Mutating a nanobody against the sulfurtransferase subunit TusD

The target is sulfurtransferase complex subunit TusD from Methylococcales: MKFALMINGGPYTSQGANSAYGFAVAALAQGHEVLRVFFYGDGVYNAMRDMRPPADEPPLLTGWQALADRHGVDLVICSAAAERRGVLGIGEDVGDSGIAEGFRVAGLGLWVDACLAADRVLVFHG

The starting nanobody, numbered sequentially along its chain, was: EVQLQASGGGLVQAGGSLRLSCAASGSVFGLYIMAWYRQSPGKERELVAKSDPLITTYADSVKGRFTISNDAAKNTVDLQMNSLKPEDTAVYYCNALVFLLSDITAEEEDVWGQGTQVTVSS

Co-folded model of the target and the binder:
């Protein structure tokens, strides 16, 4: 089964991001595919390279990066949502932003493409 | 519809080991947050160990002696208990947040297993 996931909530502010990560892990362990995870709204904060969570909280960023590396999960940050929140760098070189390795910035067109390709589309609210 | 079945309890001498197992049955897509609790007579239920996909937490009284582990492919969670003490005598309960997948949604459900008795003799 092919899944497309949208995350609207930031890390460590609600259970939405944790639940989305848990679902992705369970789906992959069961032999399903996670085609794309699209970070929208406050969800863009999940991709911040320099996050320093307390030791007793899940290291979600490292978790997402491992899924991208090991399973080819396509991690996409909404460009408009990222710009609105100032998480992209200033100047000509947007690639120098504080966005962690393994994430890419793109528009809602990639979300639409994922919805058309997936068997199930799930939204995790923050 | 979803049930957790705990097993592996029993009588063991102090210093011994025991492995508890908890298996999900029914239409479960996967396990998310898994935990073991215990309750001694006349006391409140207390957390023993908790695991989500990224972090594991233990009660101070069991650190270094107990290990929680899971098998996501089998939808099971285990508790390996080593160096058991009489104070570990209790009914042990497994708990999980499970994912249920329908045609249109994935829902989370908080499910408890029936207890399994662990008795540690001196």
């Amino acid at each position: 089964m092919k899944f497309a996931l949208m995350i609207n909530g930031g890390p460590y502010t609600s259970q939405g991001a944790n639940s989305a990560y848990g679902f992705a892990v369970a789906a992959l362990a069961q032999g399903h595919e996670v085609l794309r995870v699209f970070f929208y709204g406050d969800g863009v904060y999940n991709a911040m390279r320099d996050m320093r969570p307390p030791a007793d909280e899940p290291p979600l960023l490292t978790g997402w990066q491992a899924l991208a590396d090991r399973h080819g999960v396509d991690l996409v940050i909404c460009s408009a949502a990222a710009e609105r929140r100032g998480v992209l760098g200033i100047g000509e070189d947007v690639g120098d932003s504080g966005i962690a390795e393994g994430f890419r910035v793109a528009g809602l067109g990639l979300w639409v493409d994922a919805c058309l390709a997936a068997d199930r589309v799930l939204v995790f609210h923050g | 519809e979803v049930q957790l079945q705990a097993s592996g309890g029993g009588l063991v001498q102090a210093g011994g080991s025991l492995r508890l197992s908890c298996a999900a049955s029914g239409s479960v897509f996967g396990l998310y947050i898994m935990a073991w609790y215990r309750q001694s007579p006349g006391k409140e239920r207390e957390l023993v160990a908790k695991s989500d996909p990224l972090i594991t937490t233990y009660a101070d009284s069991v650190k270094g002696r107990f290990t929680i582990s899971n098998d996501a492919a089998k939808n099971t969670v285990d508790l390996q208990m080593n160096s058991l003490k009489p104070e570990d005598t209790a009914v042990y309960y497994c708990n999980a947040l499970v994912f249920l997948l329908s045609d249109i949604t994935a829902e989370e459900e908080d499910v408890w297993g029936q207890g399994t008795q662990v008795t540690v003799s001196s």

All structures and binding outcomes here are computed predictions, untested by experiment.

The first mutant changed the starting design, the initial template, from F to W at position 29 in CDR1 and L to Q at position 54 in CDR2. F29 had packed against target F3, F23, A26, A27 and H32, and L54 against target Y21, P58, P59 and L60. Predicted affinity diminished, and no reliable pose emerged. Tryptophan may have been too bulky, or glutamine too polar for its greasy surroundings.

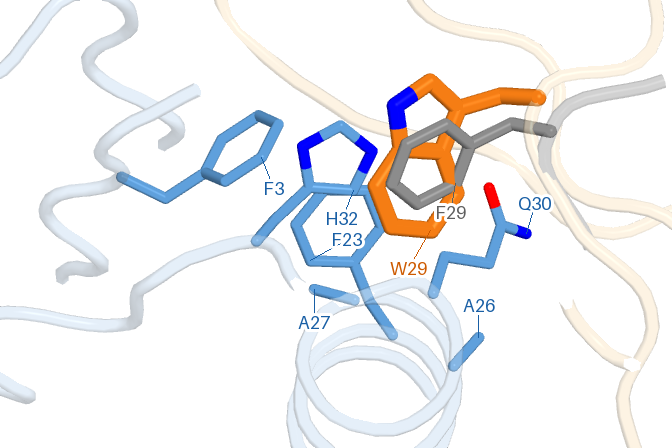
F to W at position 29 beside target F3, F23, A26, A27 and H32, with the old side chain gray, the new one orange and target residues blue. Only one of the repeated predictions is pictured each time, with dashes for its possible hydrogen bonds; the description keeps to bonds found in a majority of the models.

Next came G to N at position 30 in CDR1 and D to H at position 103 in CDR3. G30 had grazed target A26, while the backbone of D103 hydrogen-bonded to target R120. The pair was predicted to weaken binding greatly. Without a dependable pose, neither lost glycine flexibility nor lost negative charge near the arginine could be singled out.

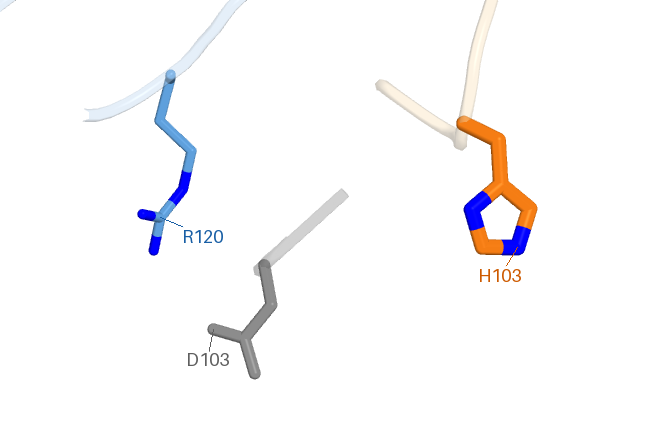
D to H at position 103 near target R120, laid onto the earlier design's pose.

Another mutant combined L to F at position 54 with T to S at position 105 in CDR3. L54 had rested on the target's Y21 and P58 to L60 patch, and T105 had just reached target L122. Binding-wise, this mutant was predicted to be improved, and it became the template. F54 kept the same partners and S105 remained marginal, although binder F29 lost its packing on target A26 and binder I55 on target P58. Aromatic rings often stack well against proline and tyrosine, which may explain the gain.

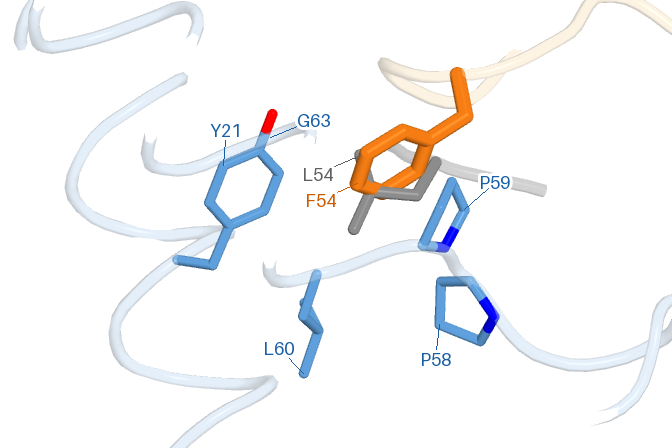
L to F at position 54 with target Y21, P58, P59, L60 and G63.

In CDR1, Y to L at position 32 replaced a ring that packed on G22 in a target helix. After this mutation, predicted affinity was lower. Leucine scarcely reached G22, so it probably gave up a contact without supplying another.

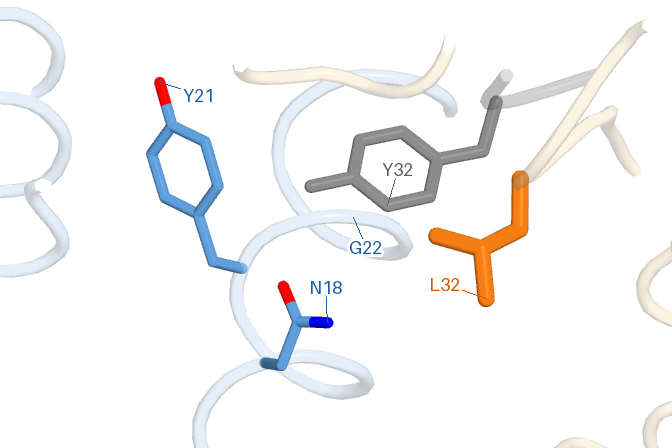
Y to L at position 32 with target N18, Y21 and G22.

L to E at position 31 altered a CDR1 residue that only brushed target A26. Modelled affinity fell far below the template's, and the pose became uncertain. So light a contact does not explain this, though leucine may have supported the loop in a way a charged residue could not.

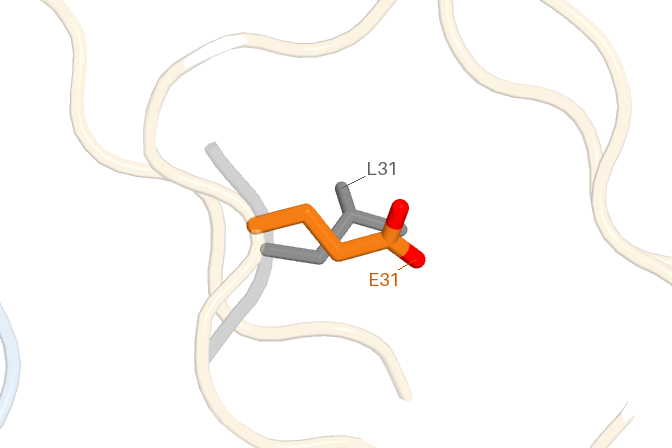
L to E at position 31, with no target residue close enough to draw.

F to V at position 99 shortened a CDR3 side chain lying on target G22 and F23. The prediction was much weaker binding, with no trustworthy pose. Glycine leaves a helix surface exposed, and valine was probably too short to cover it and reach F23.

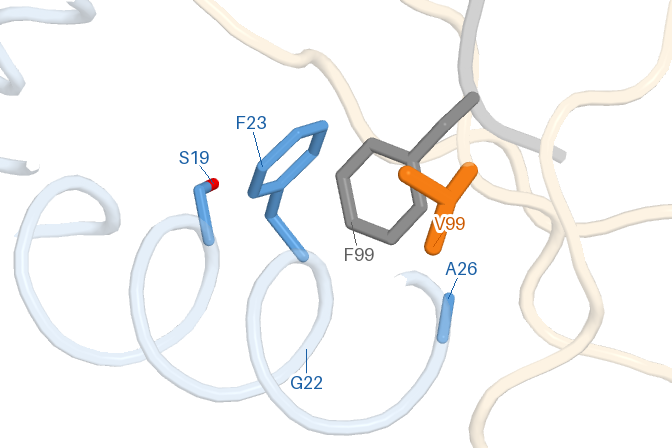
F to V at position 99 with target S19, G22, F23 and A26.

Y to K at position 32 again replaced the tyrosine resting on target G22. For binding, the lysine mutant was predicted to be better, and it was carried forward. K32 packed against target N18 and hydrogen-bonded to it, while binder F99 gained contact with target A26. A long, flexible chain with a polar tip apparently reached a partner that leucine could not use.

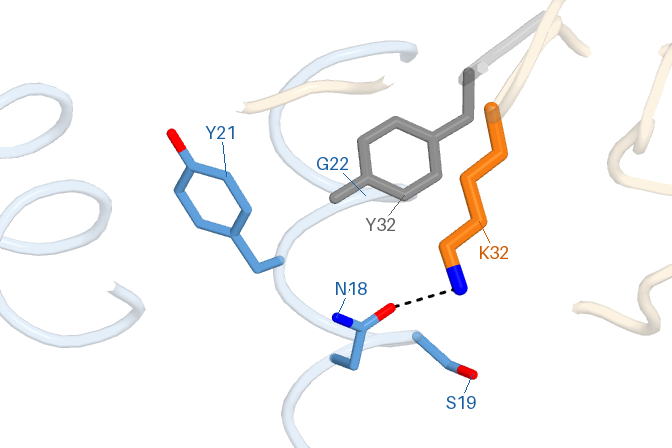
Y to K at position 32 with target N18, S19, Y21 and G22.

F to N at position 99 was paired with D to E at position 103. F99 had covered target G22, F23 and A26, whereas D103 now only skimmed target R120, V121 and L122. After these mutations, expected affinity was far lower, and no convincing pose was found. Losing the ring was the likelier cause, given the valine result, but glutamate may have contributed.

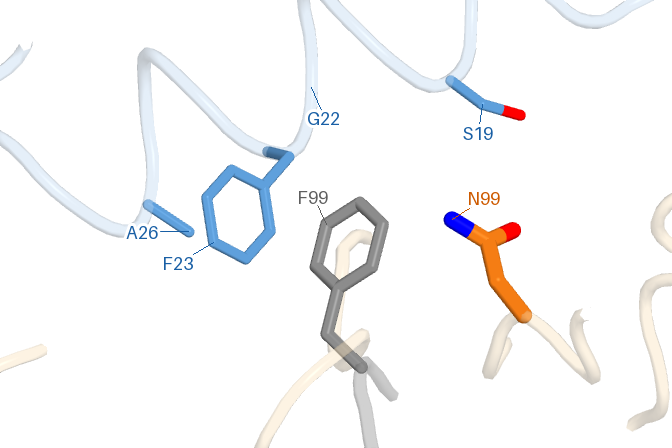
F to N at position 99, laid onto the earlier design's pose, with target S19, G22, F23 and A26.

The next mutant carried F to L at position 29 and I to P at position 104 in CDR3. F29 had packed on target F3, F23, A27 and H32, its backbone hydrogen-bonding to target Q30. I104 had lightly touched the target strand from V121 to V123. Predicted affinity diminished sharply, and the binder could not be placed reliably. Leucine may have underfilled the aromatic site, or proline, which lacks a backbone NH, may have fitted poorly beside the strand.

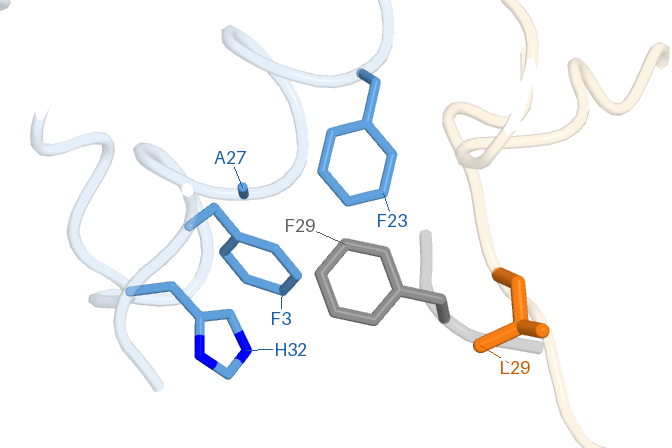
F to L at position 29, laid onto the earlier design's pose, with target F3, F23, A27 and H32.

L to E at position 31 returned, together with F to Y at position 54. L31 had grazed target A26, and F54 had occupied the Y21 and proline patch. Binding was predicted to be greatly weakened. The pose shifted: Y54 moved to target V25, A66, L67, R70 and H71, hydrogen-bonding to H71, while E31 made no stable contact. Binder K32 lost its bond to target N18. Because E31 alone had already been damaging, the tyrosine could not be blamed with confidence.

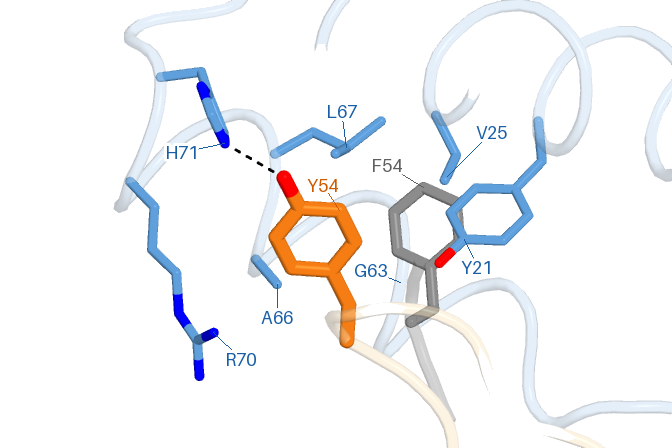
F to Y at position 54, with the old binder laid onto the new pose, near target Y21, V25, A66, L67, R70 and H71.

F to N at position 29 came with L to V at position 31. The former had sat among target F3, F23, A27 and H32, and the latter at the edge of target A26. In binding terms, the mutant was predicted to be severely impaired, and it lacked a credible pose. A small polar residue plausibly suited that largely nonpolar site badly, though valine's share was unknown.

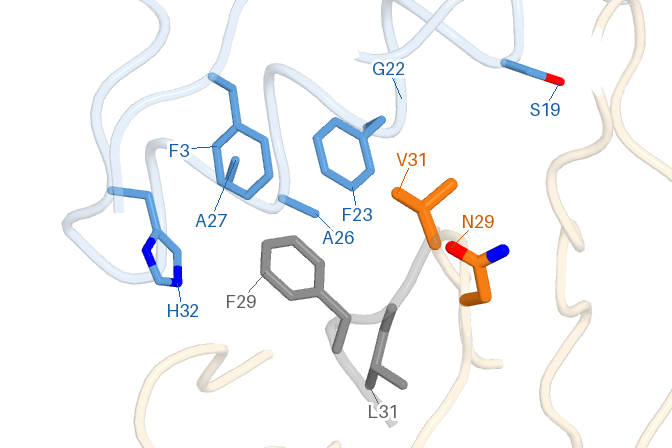
F to N at position 29 and L to V at position 31, laid onto the earlier design's pose, near target F3, F23, A26, A27 and H32.

G to L at position 30 added a side chain where the binder had only just met target A26 and Q30. After this mutation, computed affinity was much lower, with no secure pose. The loop may need glycine's backbone freedom, or there may be little room against the helix.

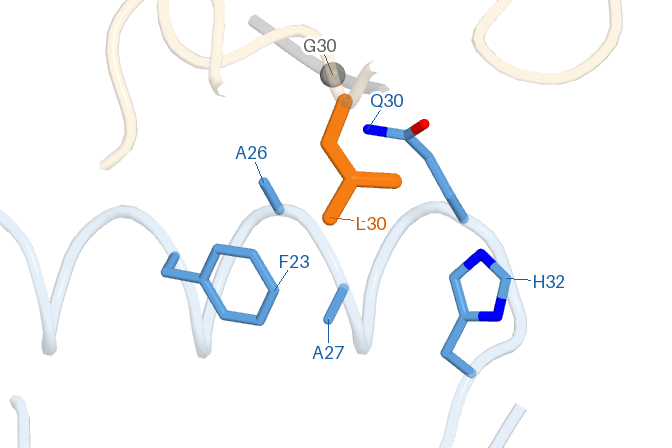
G to L at position 30 with target F23, A26, A27, Q30 and H32.

K to F at position 32 replaced the lysine bonded to target N18. Predicted affinity dropped far below the template's. F32 packed on target G22 instead, and new contacts from binder F54 to target G63 and binder A72 to target Q30 did not compensate. Lysine and tyrosine both have polar tips and both fared better than the nonpolar replacements, suggesting that hydrogen-bonding capacity mattered here.

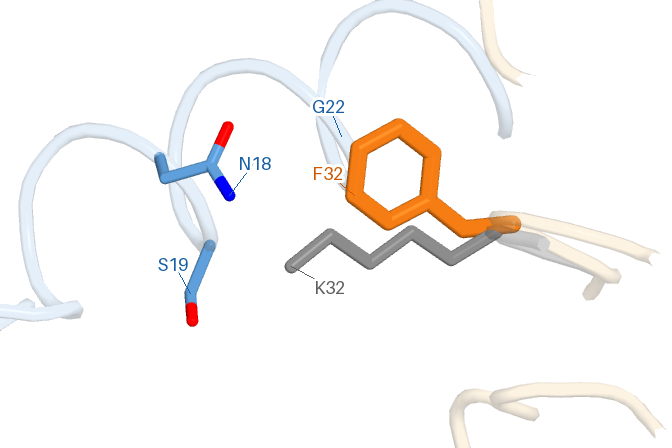
K to F at position 32 with target N18, S19 and G22.

In CDR3, S to G at position 102 was combined with I to T at position 104. The backbone of S102 had hydrogen-bonded to target R120, and I104 had skimmed target V121 to V123. The prediction was stronger binding, making this the new template. G102 kept the R120 bond, and T104 formed a backbone-to-backbone hydrogen bond with target V123. A flexible glycine and a strand-friendly threonine may have let the loop align with the target strand, but neither was tested alone.

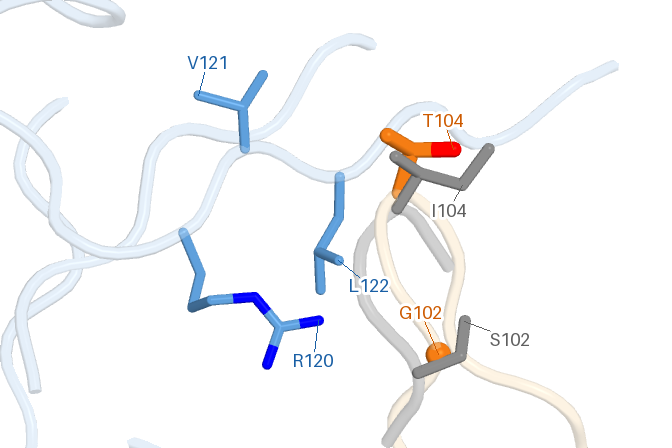
I to T at position 104 and S to G at position 102 with target R120, V121 and L122.

S to T at position 105 restored the original residue where serine had only brushed target L122. Binding-wise, the mutant was predicted to be essentially unchanged, so serine stayed. Threonine made just glancing contact with target L122 and V123. This indifference suggested that F54 had supplied the earlier gain when positions 54 and 105 changed together.

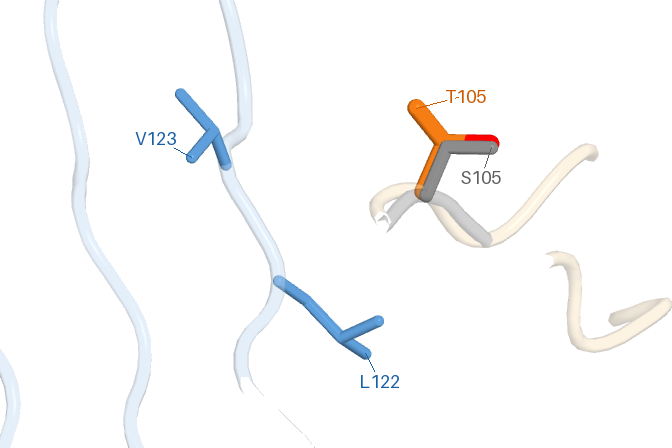
S to T at position 105 with target L122 and V123.

F to V at position 54 was joined by L to Y at position 101 in CDR3. F54 had covered the Y21 and proline patch, and L101 had packed among target F3, F23, R120 and L122. After these mutations, predicted affinity was far lower. V54 kept the same partners, but Y101 found no lasting contact, and the backbone bonds from binder D103 to target R120 and binder T104 to target V123 disappeared. Tyrosine may have pushed CDR3 off the strand, although the smaller valine could also have contributed.

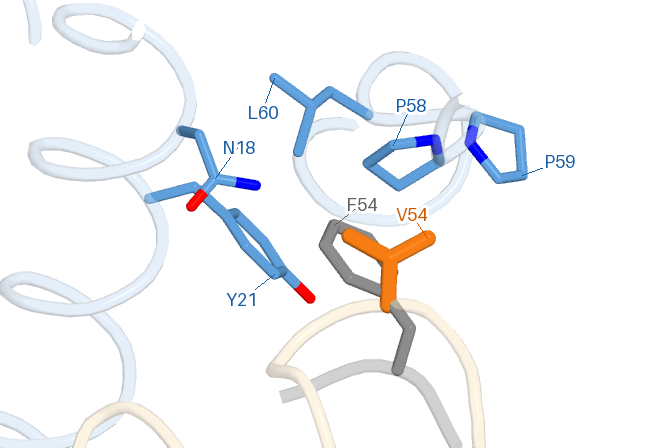
F to V at position 54 with target N18, Y21, P58, P59 and L60.

The best design carried Y to K at position 32, L to F at 54, S to G at 102, I to T at 104 and T to S at 105. Its modelled interface was confident, and it was predicted to bind far better than the starting nanobody: EVQLQASGGGLVQAGGSLRLSCAASGSVFGLKIMAWYRQSPGKERELVAKSDPFITTYADSVKGRFTISNDAAKNTVDLQMNSLKPEDTAVYYCNALVFLLGDTSAEEEDVWGQGTQVTVSS

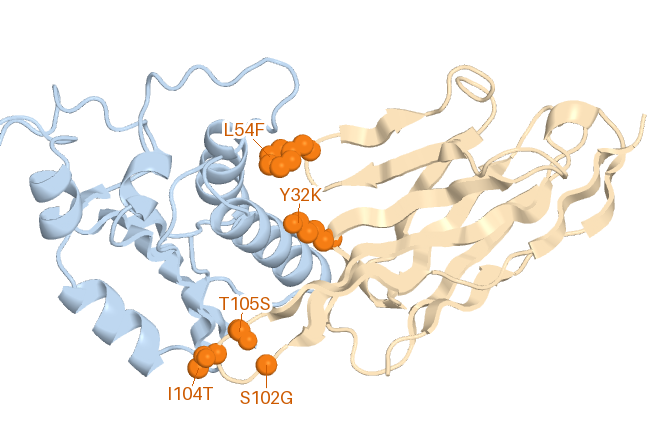
The final complex, with the target pale blue, the binder pale orange and side chains that differ from the start as orange spheres.

The predictions favored a hydrophobic core of binder F29, F99 and L101 around target F23, extending to target F3, G22 and A27, plus phenylalanine at binder position 54 against target Y21 and P58 to L60. Around that core, they favored lysine at binder position 32 to reach target N18, and a CDR3 with G102 and T104 whose backbone bonded to the target's R120 to V123 strand. Binder position 105 accepted serine or threonine. They disfavored a bulky residue in place of binder G30, glutamate at 31, leucine or phenylalanine at 32, and a smaller side chain at 99. Replacements of binder F29, L101 and D103 also accompanied predicted losses, though only in double mutants, so the case for preserving them was less certain.